Researcher: The starting design is a 94-residue minibinder against a DUF4296 domain-containing protein from Fodinibius.

Target: MKWLSLLIFLLLLSTSSCSENPSKPDQLIKEDKYIDLMVELQLVRSYGETNSLDSLTVDSLTDEIFQKYETTDSVFVQSHNYYQQFPEKQLSRIEKAIERLKMDQVSDTTKQDTTTN

Starting design: SKKEKNLKEMKELLKELKKEEKELEKLFKELKGSKSPKDKSLIKAFKKAYKKVVDIKIGIKDDKKSKIILKKLIFFLREIIKAVKNFKEKEKQN

Modelled complex:
Amino acid sequence: MKWLSLLIFLLLLSTSSCSENPSKPDQLIKEDKYIDLMVELQLVRSYGETNSLDSLTVDSLTDEIFQKYETTDSVFVQSHNYYQQFPEKQLSRIEKAIERLKMDQVSDTTKQDTTTN
Amino acid sequence: SKKEKNLKEMKELLKELKKEEKELEKLFKELKGSKSPKDKSLIKAFKKAYKKVVDIKIGIKDDKKSKIILKKLIFFLREIIKAVKNFKEKEKQN
């Protein structure tokens, strides 16, 4: 009897949890760094898949990116989950990431040696 | 031949991109014509992000560098789709 009453009370507390403003994680990556991380992480993934790099090499490259930005995979995931809860602003962040992607492709001079003769 | 393999992989990636574009088109039609200020603001932000995808897509050629670019575009197009889906889910909860 007492335990059932406690469970009902806990369930009521759970159902009254209505949040219009998502909680900011303690270690939120700043928006500009977050956008840069999205671009660089996807570059490693796309490059690794296209060049058939093994998973250990891709993981090592990914870890180097997190170290460069002085963050971790866990903190990036928490920041990503937070930013995704603001769809309009997230679309703006994606727009900026794609613009950064375009500039990275222009500056990439690792063209294949198909025309060096 | 390496050229034939690369062209086949590019065609498969373009087909994958088209699939994601169709999904986004479906989601957009469900928002189109709404008078809600939130829906209009989301549509404006979506159009800006998608325009960037189209600008890069137009420049894609049949080479290995283009496969990398196309994979990145597919990723960001999926992120656009997620943002639109998250918006629609939040509207249902309200």
């Amino acid at each position: 009897m007492k335990w059932l009453s406690l469970l009902i009370f806990l369930l009521l507390l759970s159902t009254s949890s209505c949040s219009e403003n998502p909680s900011k994680p303690d270690q939120l990556i700043k928006e500009d760094k977050y956008i840069d991380l999205m671009v660089e992480l996807q570059l490693v993934r796309s490059y690794g898949e296209t060049n058939s790099l093994d998973s250990l090499t891709v993981d090592s490259l990914t870890d180097e990116i997190f170290q460069k930005y002085e963050t971790t995979d866990s903190v990036f995931v928490q920041s990503h989950n937070y930013y995704q809860q603001f769809p309009e602003k997230q679309l703006s962040r994606i727009e900026k990431a794609i613009e950064r992607l375009k500039m990275d492709q222009v500056s990439d001079t690792t063209k294949q040696d198909t025309t060096t003769n | 031949s390496k050229k034939e393999k690369n062209l086949k992989e590019m065609k498969e990636l373009l087909k994958e991109l088209k699939k994601e574009e169709k999904e986004l088109e479906k989601l957009f039609k469900e928002l189109k014509g709404s008078k809600s200020p939130k829906d209009k603001s989301l549509i404006k932000a979506f159009k800006k992000a998608y325009k960037k995808v189209v600008d890069i897509k137009i420049g894609i050629k049949d080479d290995k560098k283009s496969k990398i670019i196309l994979k990145k575009l597919i990723f960001f197009l999926r992120e656009i789709i997620k943002a639109v889906k998250n918006f629609k889910e939040k509207e249902k909860q309200n």

How does it sit?

Modeller: All structures and outcomes here are computed, with no experimental check. The binder lays its second and third helices against a helical face of the target. Its Ile56, Phe76 and Ile80 cover a nonpolar stretch that includes target Leu91, Ile94, Ile98 and Leu101, while its Lys52 and Lys71 form salt bridges with target Glu99 and Glu49.

Researcher: In the first round, do Lys71 to Glu and Leu73 to Tyr make a better or worse binder?

Modeller: A far worse one, by prediction, with no reliable placement on the target. Lys71 pairs with target Glu49, so a glutamate may be repelled. Leu73 only grazes target Leu101, and tyrosine may be too bulky there. Either edit could be responsible, and neither is kept.

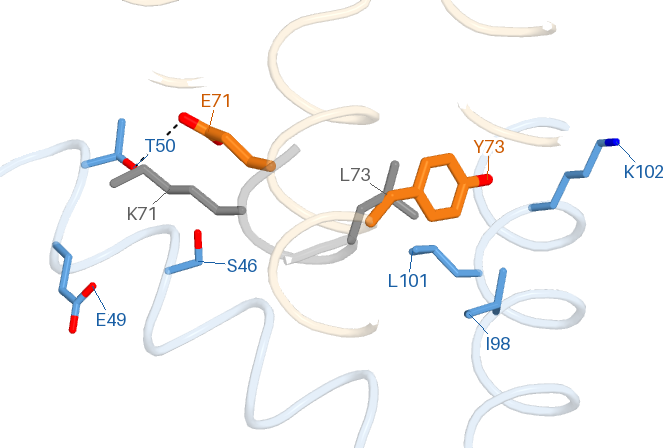
Lys71 to Glu and Leu73 to Tyr near target Glu49 and Leu101, with old side chains gray, new ones orange and target residues blue. The close-ups each come from a single predicted structure, whose polar contacts are dashed; the description keeps to bonds found in a majority of the models.

Researcher: Is the Lys48 to Pro variant expected to bind better or worse than the baseline?

Modeller: Much worse; the predicted complex becomes uncertain, and the edit is dropped. Lys48 lies against target Glu95 from within the second helix. Proline lacks the backbone hydrogen a helix needs, so it probably distorts that part of the binding surface.

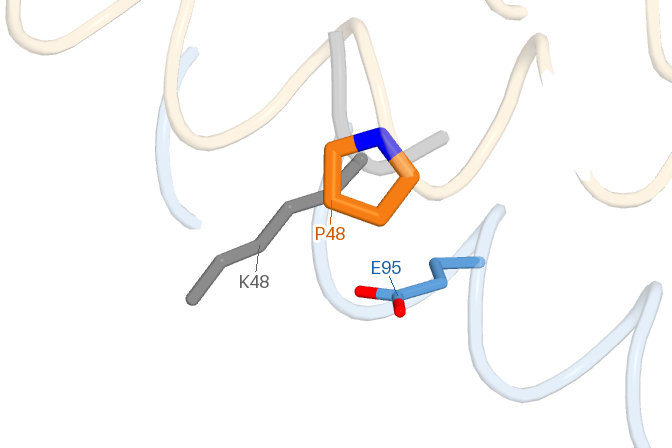
Lys48 to Pro beside target Glu95.

Researcher: Is predicted binding gained or reduced with Lys65 to Arg and Phe76 to Met?

Modeller: Sharply reduced, with no trustworthy pose, so both go. Lys65 just brushes target Gln105 and Asp108, whereas Phe76 nestles among target Met38, Val39, Ile94, Ala97, Ile98 and Leu101. Flexible methionine may fit there poorly, but the two effects can't be separated.

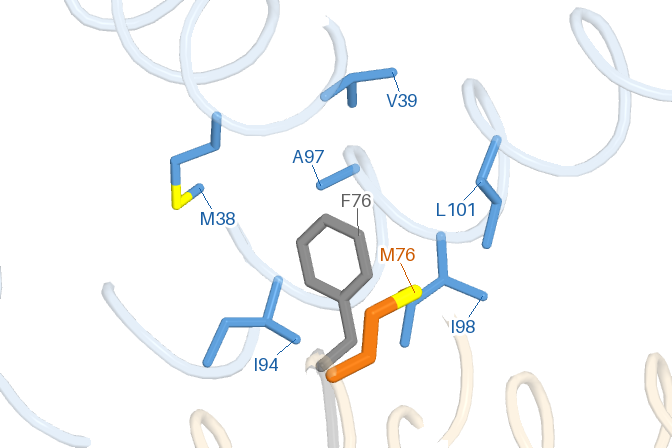
Phe76 to Met, laid onto the earlier pose, among target Met38, Val39, Ile94, Ala97, Ile98 and Leu101.

Researcher: Is Lys71 to Arg a neutral change?

Modeller: No, it's predicted to be beneficial, and it becomes the baseline. Arginine keeps lysine's contact with target Ser46 and salt bridge to Glu49, lies against that glutamate, and adds a hydrogen bond to target Thr50. Its broader charged tip may suit this polar patch, though the contacts don't prove the cause.

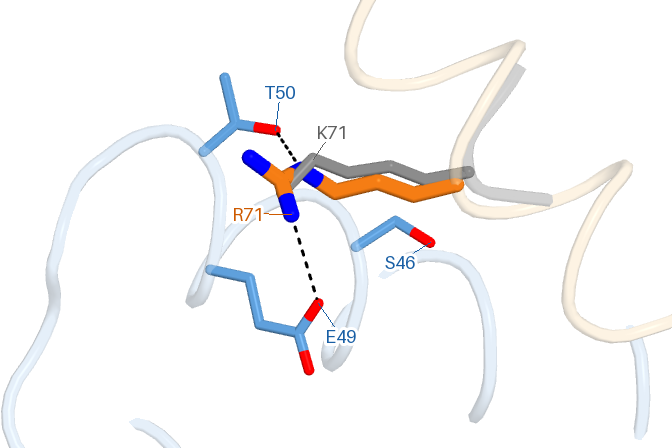
Lys71 to Arg with target Ser46, Glu49 and Thr50.

Researcher: What's the predicted effect of Phe75 to Ser?

Modeller: Strongly negative, so Phe75 stays. Its ring rests on target Gln42, and with serine the binder has no dependable position. A small polar side chain probably supplies too little nonpolar surface here.

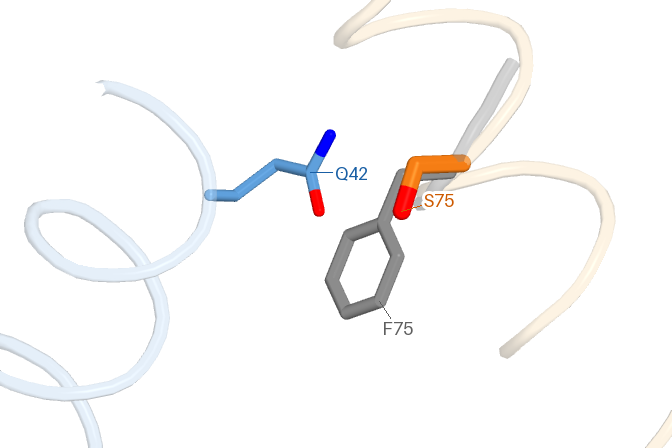
Phe75 to Ser, laid onto the earlier pose, beside target Gln42.

Researcher: Does Asp55 to Glu make a better or worse binder?

Modeller: A worse one in the prediction, and it isn't adopted. Aspartate hardly reaches target Lys102. The longer glutamate forms a salt bridge with it, and binder Ile56 gains contact with target Ile98, but the new side chain also approaches target Glu99. That repulsion may offset the gains.

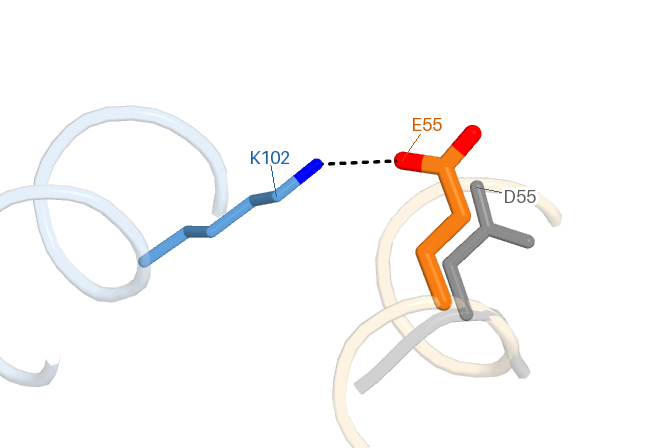
Asp55 to Glu beside target Lys102.

Researcher: Should Leu42 to Val bind better or worse than the baseline?

Modeller: Neither; it's predicted to be about the same, and leucine stays. Leucine spans target Pro87, Glu88 and Leu91, while the shorter valine holds only Glu88. The extra reach seems to matter little.

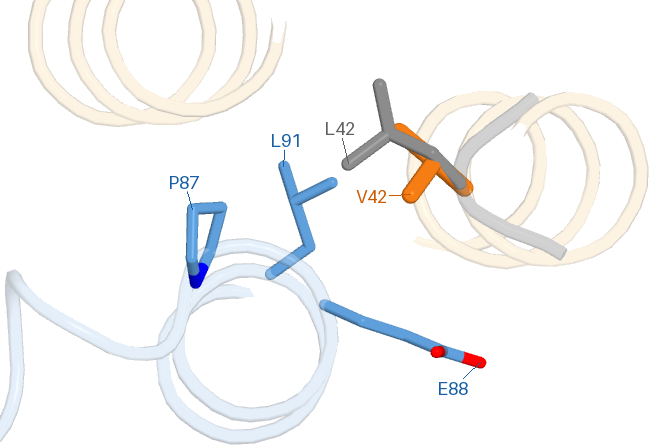
Leu42 to Val with target Pro87, Glu88 and Leu91.

Researcher: Is binding gained or reduced with Phe46 to Lys?

Modeller: Greatly reduced in the prediction, which gives no credible complex, so it's discarded. Phe46 only skims target Leu91, too little to explain this. It may support the binder's own nonpolar core, where a charge would be costly.

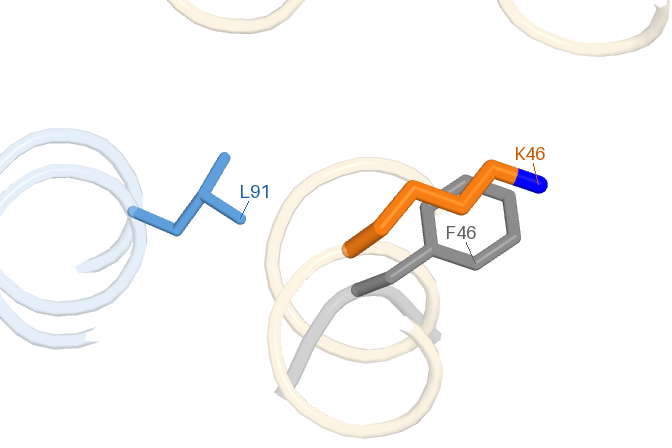
Phe46 to Lys near target Leu91.

Researcher: Are Asp55 to Glu and Asn86 to Ile neutral together?

Modeller: No, they're predicted to be beneficial, and both enter the baseline. Glu55 again pairs with target Lys102 while sitting near Glu99. Asn86 only lightly meets target Gln84 and Pro87 by now, whereas isoleucine settles against both, although binder Lys90 loses its hydrogen bond to the backbone of target Gln85. Since Glu55 alone does worse on the same baseline, the credit points to Ile86, plausibly because a nonpolar side chain suits the proline ring.

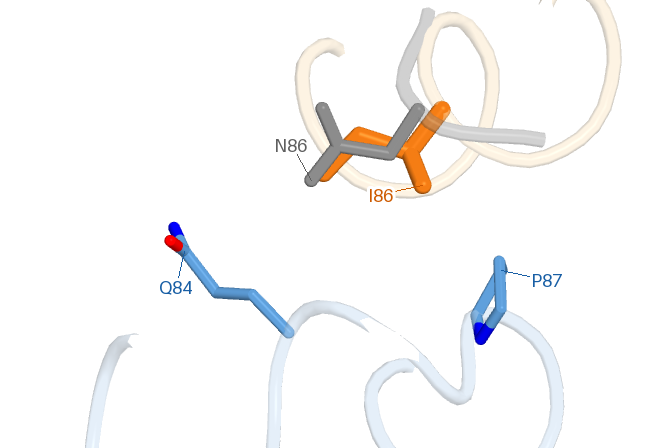
Asn86 to Ile against target Gln84 and Pro87.

Researcher: What's the effect of Leu42 to Val on this baseline?

Modeller: Neutral again, as predicted, and it isn't kept. Valine gives up leucine's contact with target Pro87 and only grazes Glu88 and Leu91. Binder Ala83 also leaves target Pro87, apparently at little cost.

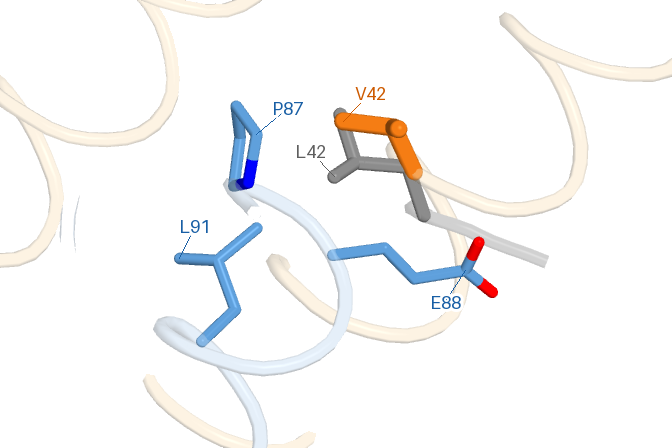
Leu42 to Val near target Pro87, Glu88 and Leu91.

Researcher: Does Lys72 to Val make a better or worse binder?

Modeller: A better one, by prediction, and it's the new baseline. Both side chains touch target Gln42, Leu43 and Leu101, but valine does so without bringing a charge between two leucines, which probably explains the gain. Binder Ile56 also picks up target Ile98, and binder Glu79 forms a hydrogen bond with target His80.

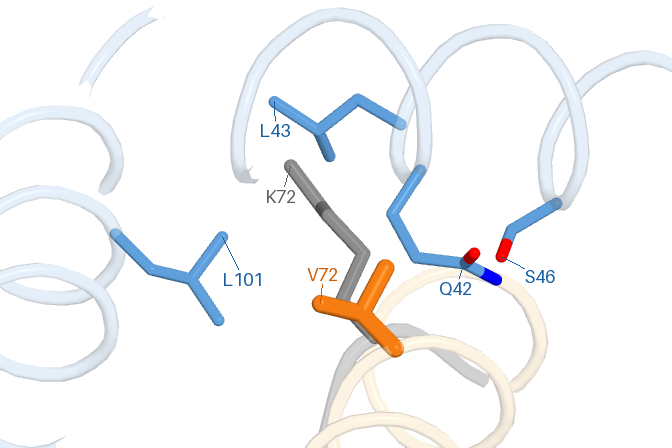
Lys72 to Val among target Gln42, Leu43, Ser46 and Leu101.

Researcher: Is Arg71 to Ala expected to bind better or worse?

Modeller: Neither, it's predicted to be about level, and arginine stays. Alanine still touches target Ser46 but loses the salt bridge to Glu49 and the hydrogen bond to Thr50. Binder Ile68 also leaves target Thr50 and binder Glu79 loses its bond to target His80, while binder Lys90 gains one to target Gln85. The contacts don't explain why so little changes, but arginine's bonds appear dispensable in this design.

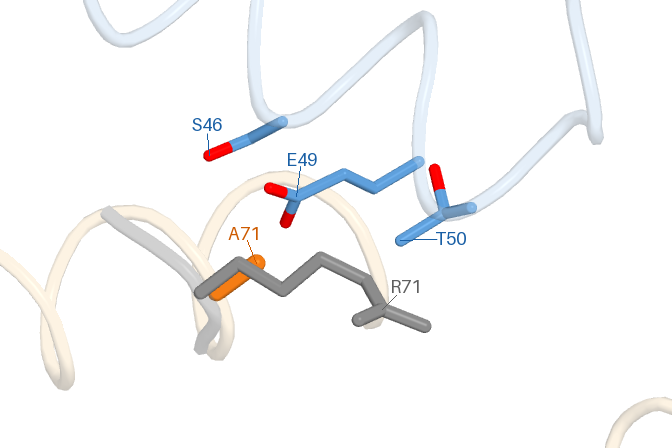
Arg71 to Ala with target Ser46, Glu49 and Thr50.

Researcher: Is binding gained or reduced with Phe75 to Ile?

Modeller: Neither; predicted binding is essentially unchanged, so the baseline holds. Phenylalanine now touches target Met38 and Gln42, and isoleucine keeps Gln42. Nearby, binder Phe76 loses target Ile94, while binder Ile56 gains a backbone hydrogen bond to target Gln105. Set beside serine, this suggests the position needs nonpolar bulk but can do without a ring.

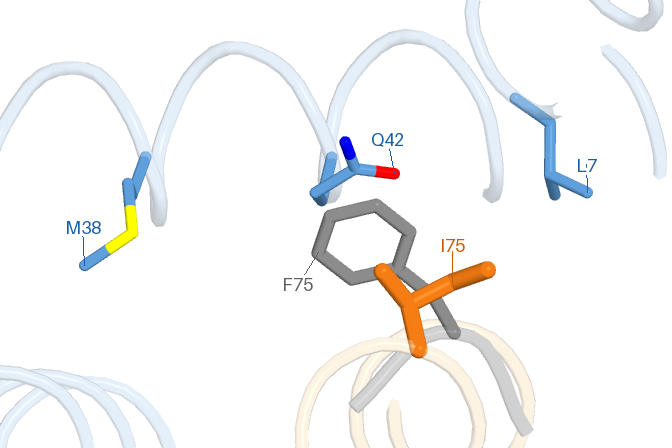
Phe75 to Ile with target Leu7, Met38 and Gln42.

Researcher: Are Leu42 to Asp and Ile68 to Val neutral?

Modeller: No, they're predicted to be detrimental, and both are dropped. Val68 retains isoleucine's contacts with target Ser46, Tyr47 and Thr50. Asp42 loses target Pro87 and Leu91 and sets a negative charge beside Glu88, which trades its hydrogen bond with binder Ser41 for a salt bridge with binder Lys38. Repulsion is a plausible cause, but neither edit is isolated.

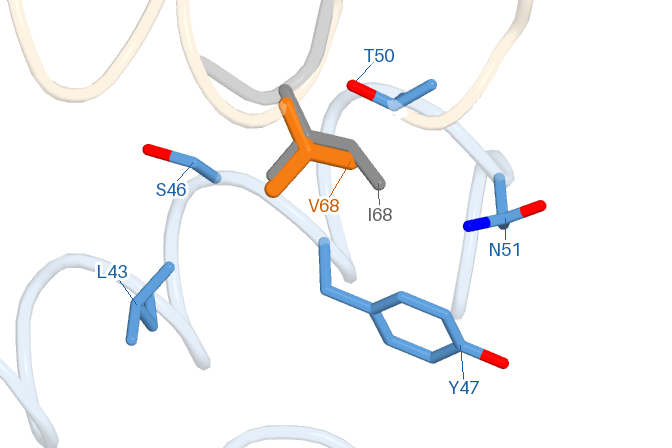
Ile68 to Val among target Leu43, Ser46, Tyr47, Thr50 and Asn51.

Researcher: What's the effect of Ser41 to Arg with Lys90 to Gln?

Modeller: Neutral in the prediction, and neither is carried forward. Arg41 replaces serine's hydrogen bond to target Glu88 with a salt bridge. Where Lys90 leans on target Gln85, glutamine bonds to that residue's backbone and touches Pro87. These may simply be equivalent ways of holding the edge of the site.

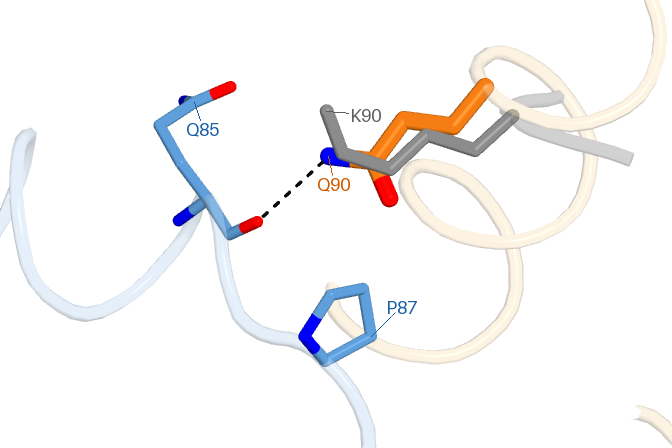
Lys90 to Gln beside target Gln85 and Pro87.

Researcher: Do Lys48 to Glu and Phe76 to Leu make a better or worse binder?

Modeller: Neither; predicted binding stays comparable, and the baseline stands. Glu48 scarcely meets target Glu95, which lysine lies against. Leu76 loses target Val39 but keeps Ile94, Ala97 and Ile98, and binder Val53 takes over from binder Lys52 against target Ile98. Leucine seems to cover enough of the patch, at least in this pairing. Tolerance of glutamate also suggests that proline's problem at position 48 is the backbone.

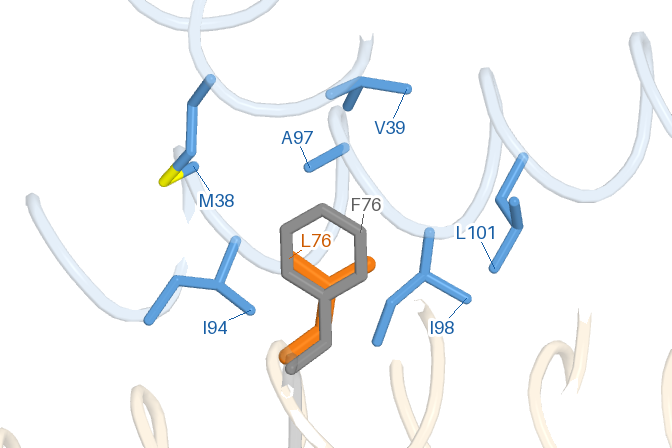
Phe76 to Leu among target Met38, Val39, Ile94, Ala97, Ile98 and Leu101.

Researcher: Should Lys67 to Leu bind better or worse than the baseline?

Modeller: Neither, the prediction is much the same, so lysine remains. Both rest on target Thr50, suggesting that this contact uses the carbon chain more than the charge. Binder Phe46 and Ile69 gain contact with target Leu91 and Leu101 respectively, without evident benefit.

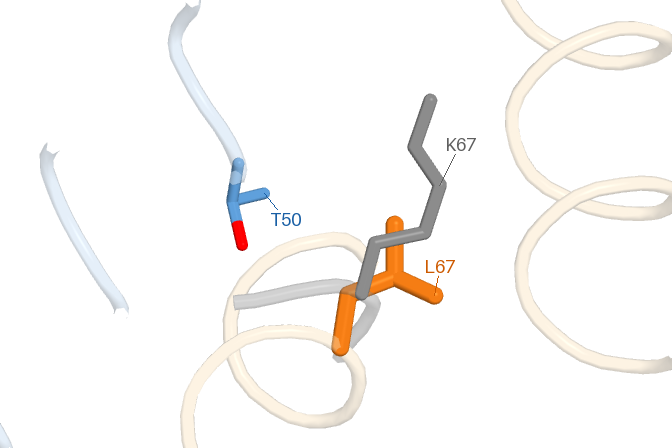
Lys67 to Leu beside target Thr50.

Researcher: Is binding gained or reduced with Ile56 to Asp?

Modeller: Heavily reduced in the prediction, so Ile56 stays. Isoleucine fits against target Ile98, Leu101 and Lys102, while aspartate makes no lasting contact. Further along the helix, binder Ser41, Leu42 and Ala49 also lose contacts. A short, charged side chain probably can't settle on this nonpolar surface, and the helix may shift as a result.

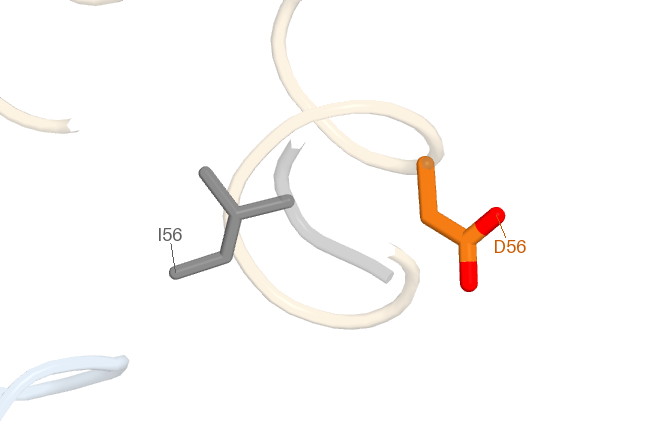
Ile56 to Asp, with the old binder laid onto the new pose and no target residue close enough to draw.

Researcher: Is Phe46 to Met a neutral change?

Modeller: Yes, it's predicted to be neutral, and it isn't kept. Methionine, like phenylalanine, only skims target Leu91. Given the result with lysine, nonpolar character seems to matter more here than exact shape.

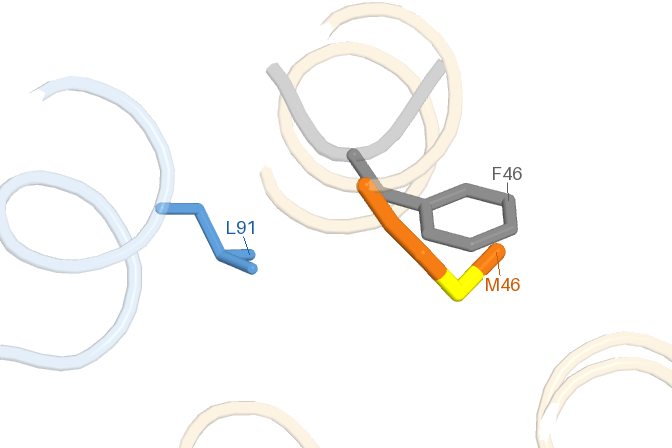
Phe46 to Met near target Leu91.

Researcher: Which design comes out best overall?

Modeller: The one carrying Asp55 to Glu, Lys71 to Arg, Lys72 to Val and Asn86 to Ile. It's predicted to bind far better than the start, with a confidently modelled interface.

Final design: SKKEKNLKEMKELLKELKKEEKELEKLFKELKGSKSPKDKSLIKAFKKAYKKVVEIKIGIKDDKKSKIILRVLIFFLREIIKAVKIFKEKEKQN

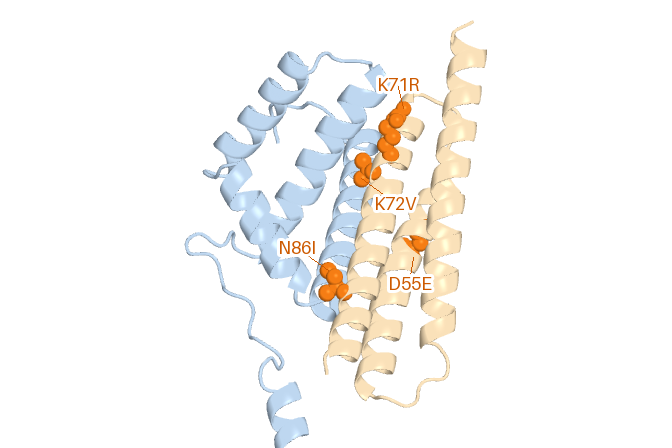
The final complex, with the target pale blue, the binder pale orange and side chains that differ from the start as orange spheres.

Researcher: What does this target want from a binder?

Modeller: The predictions favor nonpolar side chains across the centre: isoleucine at binder position 56 against target Ile98 and Leu101, valine at 72 by target Leu43 and Leu101, and phenylalanine, or perhaps leucine, at 76 over target Ile94, Ala97 and Ile98. They also favor nonpolar bulk at binder positions 46 and 75, and isoleucine at 86 against target Pro87.

The polar margins look more forgiving. Arginine is favored over lysine at binder position 71, near target Glu49, though alanine matches it in the later design. Binder position 67 accepts leucine, and 42 accepts valine. A new salt bridge is no guarantee of improvement, as binder Glu55 shows.

The predictions argue against charge at binder positions 46 and 56, serine at 75 and proline at 48. Acidic residues facing target Glu49 or Glu88, and methionine at binder position 76, are also suspect, though that evidence comes only from paired edits.